The starting design is a 94-residue minibinder that lays its strands and a loop against a Peptidase A2 domain-containing protein from an Anaerolineae bacterium.

Starting design: MIVSSEDYDFLLAEAKDEETVEKILREIKEAVKEAKEKGKRLLVMIQDDKPVSENLLFVSIDAETLKAKYTLQANEEKAEFFENLLKRILEALR

Target: MSTRIHLAISKKPARDDPSVIVTRLFTWALFRTFEGIAEPYRAIVDTGAPTSLIPYKIWRHCPVLTLKDIVIQGIADCEECDLPVIEGVIKCTLSDGYTMLPELVIRAHLASEGSDVPLLLGFDAMLERMSLYCAVWDNEAYLELPGNTNK

The binder's strands cover target Trp28, Ile37, Pro40 and Met100, while its Pro51–Val52 loop nestles against target His6, Ala8 and Phe26. All structures and outcomes here are computer predictions, not measurements. Residues belong to the binder unless marked as the target's.

## Mutant 1

Problem: Val52 contacts target Ala8, Phe26 and Trp28, and Phe58 covers target Ala38–Pro40. What follows from asparagine in place of Val52 and lysine in place of Phe58?

Solution: The pair is predicted to weaken binding greatly. No reliable pose emerges, possibly because two nonpolar contacts turn polar.

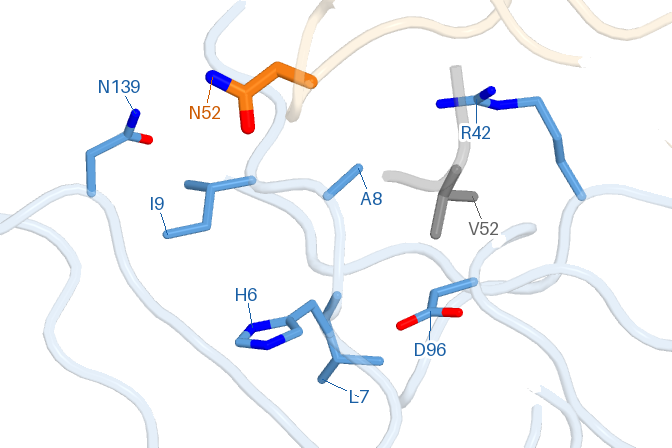
Asparagine (orange) in place of Val52 (gray), overlaid on the earlier pose near target Ala8, Arg42 and Asp96 (blue). Dashes in these pictures mark polar contacts in a single prediction; the text follows the consensus of the predictions, so the two can differ.

## Mutant 2

Problem: Phe10 touches target Met100, and Pro51 target His6 and Tyr98. What about leucine in place of Phe10 and asparagine in place of Pro51?

Solution: This is predicted to weaken binding. Leu10 keeps its contact, but Asn51 only grazes the target and neighboring loop hydrogen bonds vanish, suggesting that proline helps seat the loop.

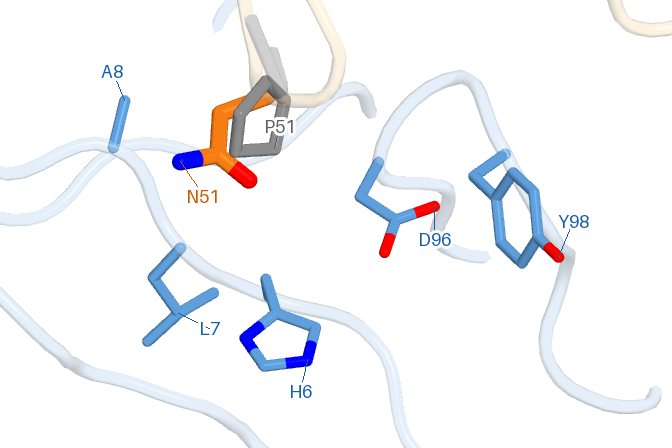
Asparagine in place of Pro51, near target His6 and Tyr98.

## Mutant 3

Problem: Leu43 meets target Ile37, and Met45 target Trp28 and Pro40. How do isoleucine in place of Leu43 and serine in place of Met45 fare?

Solution: Predicted binding weakens sharply. Ile43 still meets target Ile37, whereas Ser45 makes no lasting contact, probably being too short to reach.

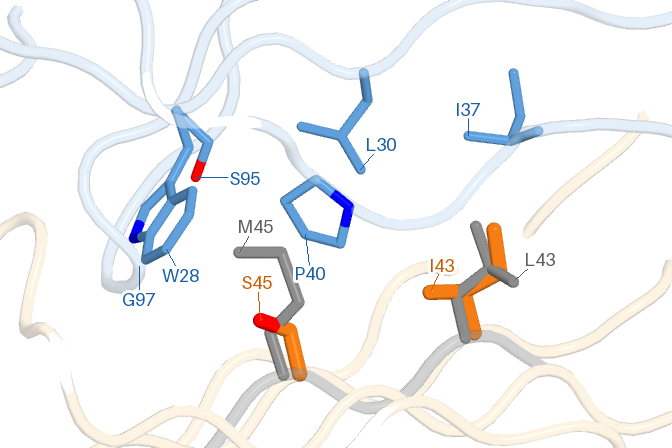
Serine in place of Met45 and isoleucine in place of Leu43, near target Trp28 and Ile37.

## Mutant 4

Problem: Leu56 rests on target Trp28 and Pro40, while helical Glu76 has no stable contact. What do isoleucine in place of Leu56 and proline in place of Glu76 do?

Solution: They are predicted to strengthen binding, and this becomes the current lead. Ile56 retains only target Trp28, Met45 gains target Leu30, and Arg41 hydrogen-bonds to target Glu35's backbone. Either replacement might resettle the strands.

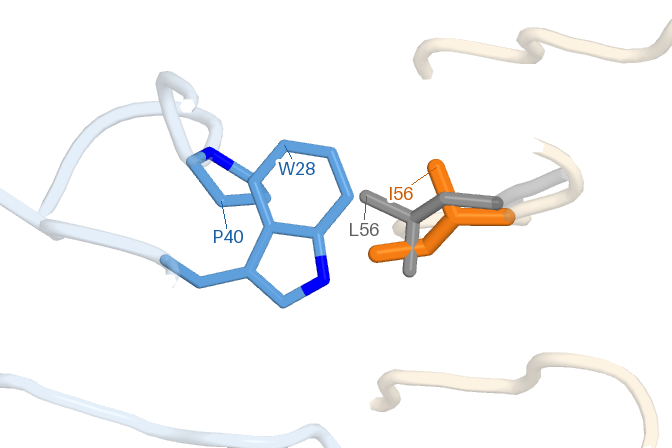
Isoleucine in place of Leu56, near target Trp28 and Pro40.

## Mutant 5

Problem: Gln47 hydrogen-bonds to target Trp28 and Asp96, both also touched by Val52. What happens with histidine in place of Gln47 and tryptophan in place of Val52?

Solution: Binding is predicted to weaken. His47 turns to target Gly97 and Tyr98, and Trp52 to target His6–Ala8, perhaps because it cannot fit valine's niche.

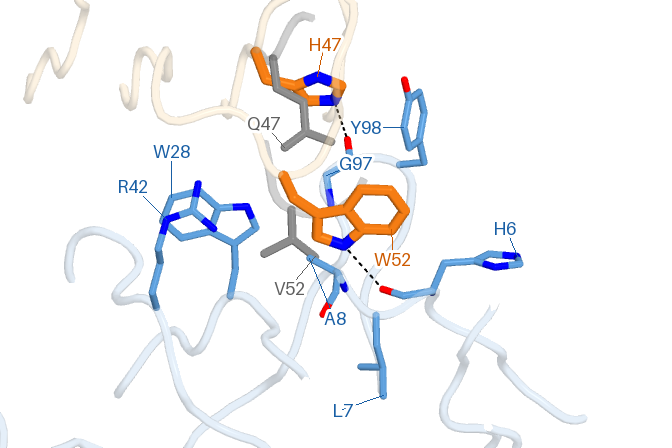
Tryptophan in place of Val52 and histidine in place of Gln47, near target Ala8, Trp28 and Tyr98.

## Mutant 6

Problem: Tyr8 lies against target Gly36 and Ile37, and Met45 against target Trp28 and Leu30. What comes of isoleucine in place of both Tyr8 and Met45?

Solution: The mutant is predicted to bind far more weakly and has no dependable pose. The shorter, branched side chains may leave gaps.

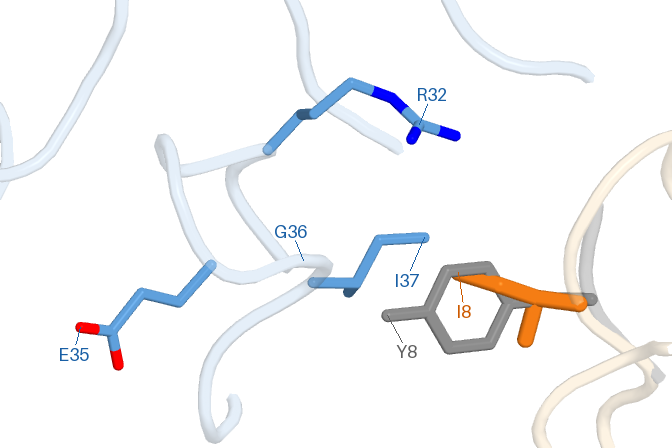
Isoleucine in place of Tyr8, overlaid on the earlier pose near target Gly36 and Ile37.

## Mutant 7

Problem: Asp49's backbone hydrogen-bonds to target Tyr98, and Val52 sits against target Phe26–Trp28. How does isoleucine in place of both Asp49 and Val52 compare?

Solution: Predicted binding is essentially unchanged, so the current lead stays. Ile49 loses the bond, but Ile52 preserves most of valine's packing, suggesting room for one more carbon.

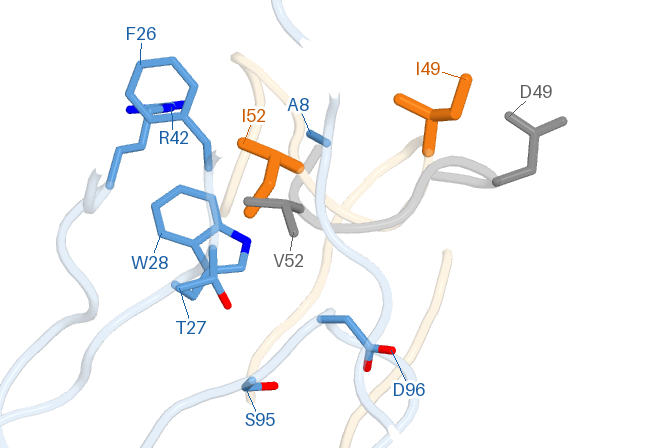
Isoleucine in place of Val52 and Asp49, near target Phe26, Trp28 and Asp96.

## Mutant 8

Problem: Gln47 hydrogen-bonds to target Trp28, and Pro51 leans on target His6 and Tyr98. What about lysine in place of Gln47 and serine in place of Pro51?

Solution: Together they are predicted to weaken binding severely. Lys47 bonds to target Tyr98 instead, Ser51 hardly makes contact, and Val52 leaves target Phe26 and Thr27. The loop seems to slip.

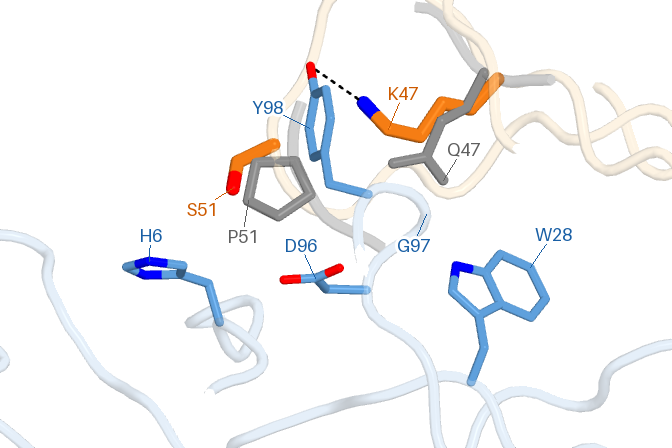
Lysine in place of Gln47 and serine in place of Pro51, near target Trp28 and Tyr98.

## Mutant 9

Problem: In the current lead, Phe10 touches target Ile37 and Met100, and Phe58 target Leu30 and Ala38–Pro40. What follows from leucine in place of Phe10 and aspartate in place of Phe58?

Solution: Much weaker binding is predicted, with no settled pose. Aspartate plausibly sacrifices the ring's packing and repels target Glu39.

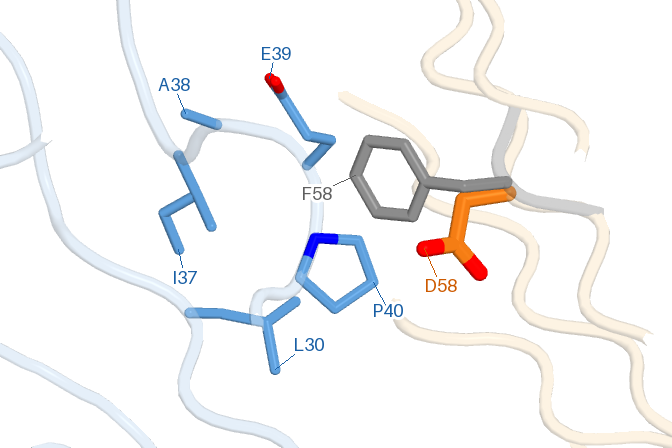
Aspartate in place of Phe58, overlaid on the earlier pose near target Glu39 and Pro40.

## Mutant 10

Problem: Ser53 brushes target Trp28 and Arg42, and Phe58's patch includes target Glu39. How do isoleucine in place of Ser53 and lysine in place of Phe58 fare?

Solution: They are predicted to weaken binding greatly, leaving the pose uncertain. Either charge at position 58 now accompanies a large loss, so this patch probably needs nonpolar cover.

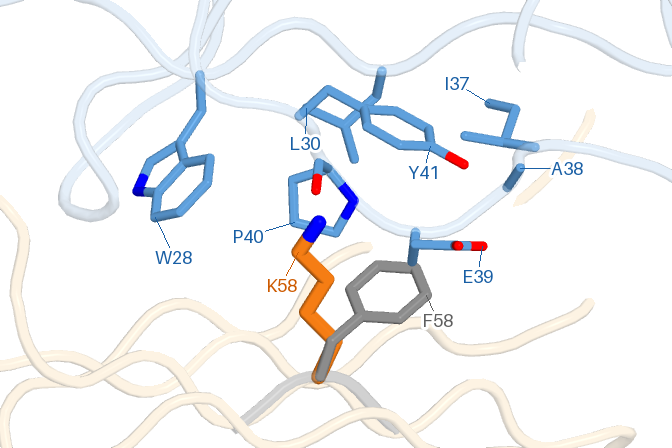
Lysine in place of Phe58, overlaid on the earlier pose near target Leu30 and Glu39.

## Mutant 11

Problem: Arg41 bonds to target Glu35's backbone, and Leu43 touches target Ile37. What does tyrosine in place of both Arg41 and Leu43 do?

Solution: Predicted binding holds level, and neither replacement is kept. Tyr41 loses contact, while Tyr43 gains a hydrogen bond to target Ile37's backbone as Tyr8 loses one, perhaps an even trade.

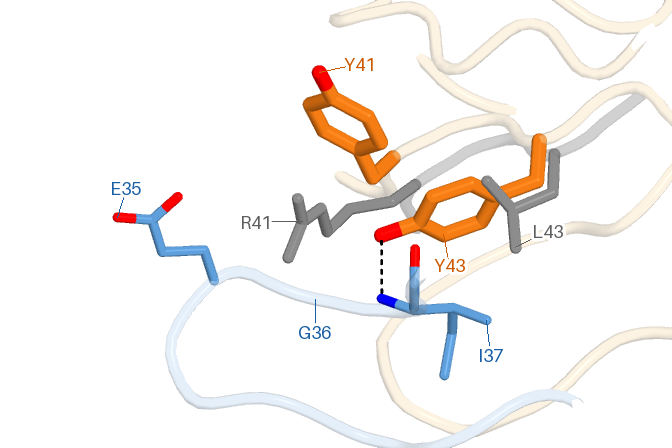
Tyrosine in place of Leu43 and Arg41, near target Glu35 and Ile37.

## Mutant 12

Problem: Asp7 forms a salt bridge with target Arg32, and Phe10 spans target Ile37 and Met100. What about glycine in place of Asp7 and leucine in place of Phe10?

Solution: The pair is predicted to weaken binding. Leu10 retains only target Met100. Ser5 and Glu6 now hydrogen-bond to target Arg32, but may not make up for the lost salt bridge.

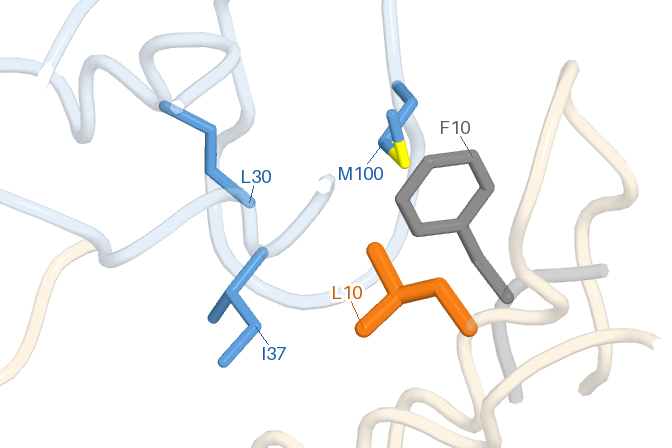
Leucine in place of Phe10, near target Ile37 and Met100.

## Mutant 13

Problem: Met1 rests on target Thr99, and Glu54 skims target Arg42. What comes of glutamate in place of Met1 and tyrosine in place of Glu54?

Solution: Predicted binding weakens drastically, and no trustworthy pose remains. These modest contacts do not explain so large a loss.

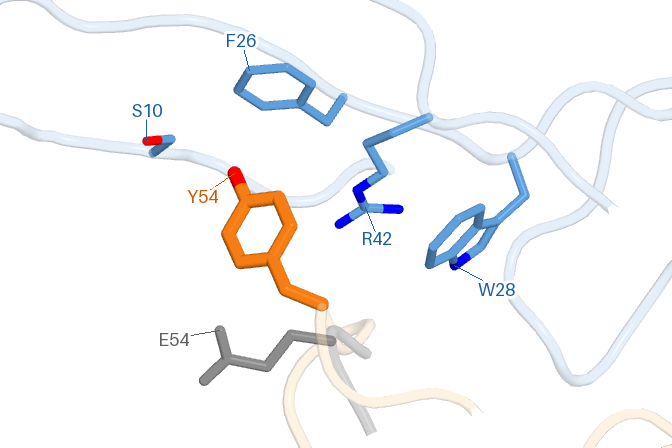
Tyrosine in place of Glu54, near target Phe26 and Arg42.

## Mutant 14

Problem: Phe10 contacts target Ile37 and Met100, while Gln73 just reaches target Trp28 and Pro40. How do tyrosine in place of Phe10 and alanine in place of Gln73 compare?

Solution: Little change in binding is predicted, and the current lead stands. Tyr10 keeps target Met100 and Ala73 loses contact, suggesting that the glutamine contributes little.

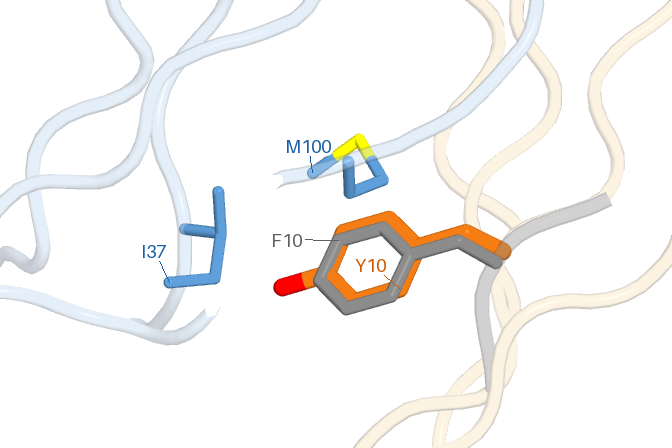
Tyrosine in place of Phe10, near target Ile37 and Met100.

## Mutant 15

Problem: Phe10 meets target Ile37 and Met100, and Lys50's backbone bonds to target Tyr98. What happens with isoleucine in place of Phe10 and methionine in place of Lys50?

Solution: This is predicted to strengthen binding, and both replacements are kept. Ile10 holds target Met100, Met50 lies against target Gly97 and Tyr98, and Pro51 gains target Leu7 and Ala8. Fuller loop packing may outweigh the hydrogen bonds lost at positions 8, 41 and 50.

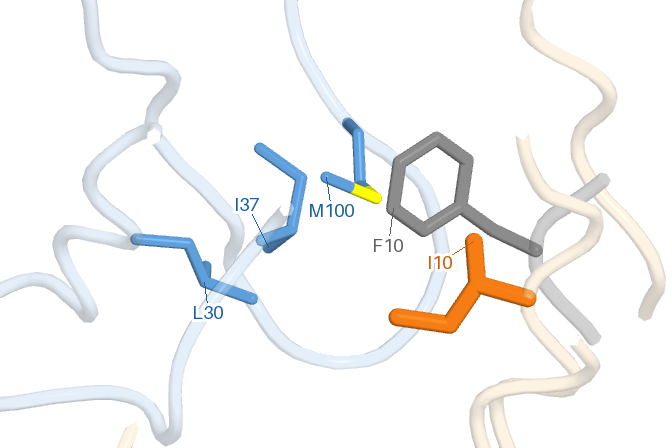
Isoleucine in place of Phe10, near target Ile37 and Met100.

## What the target wants

The best design overall is mutant 15, carrying Ile10, Met50, Ile56 and Pro76: MIVSSEDYDILLAEAKDEETVEKILREIKEAVKEAKEKGKRLLVMIQDDMPVSENILFVSIDAETLKAKYTLQANPEKAEFFENLLKRILEALR

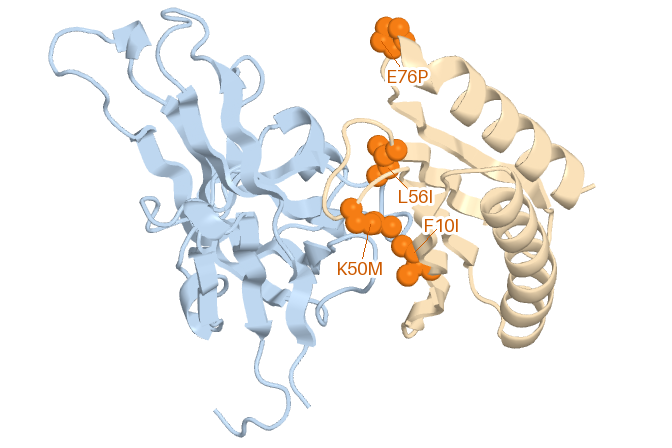
The final complex, with the target pale blue, the binder pale orange and replaced side chains as orange spheres.

The predictions favor nonpolar cover around target Trp28 and Pro40: long Met45, aliphatic Ile56 and aromatic Phe58, with Gln47 supplying a hydrogen bond. In the loop they favor methionine at 50, proline at 51 and valine or isoleucine at 52. Tyr8 and Leu43 cover target Ile37, Ile10 and Leu12 cover target Met100, and Asp7 and Lys69 pair with target Arg32 and Glu35.

They disfavor charge at 58, shortening Met45, bulky or polar residues at 52, and losing Gln47, Pro51 or Asp7. Leucine at 10 appears only in mutants predicted to bind more weakly. Because every replacement comes paired with another, each single-position preference remains an inference.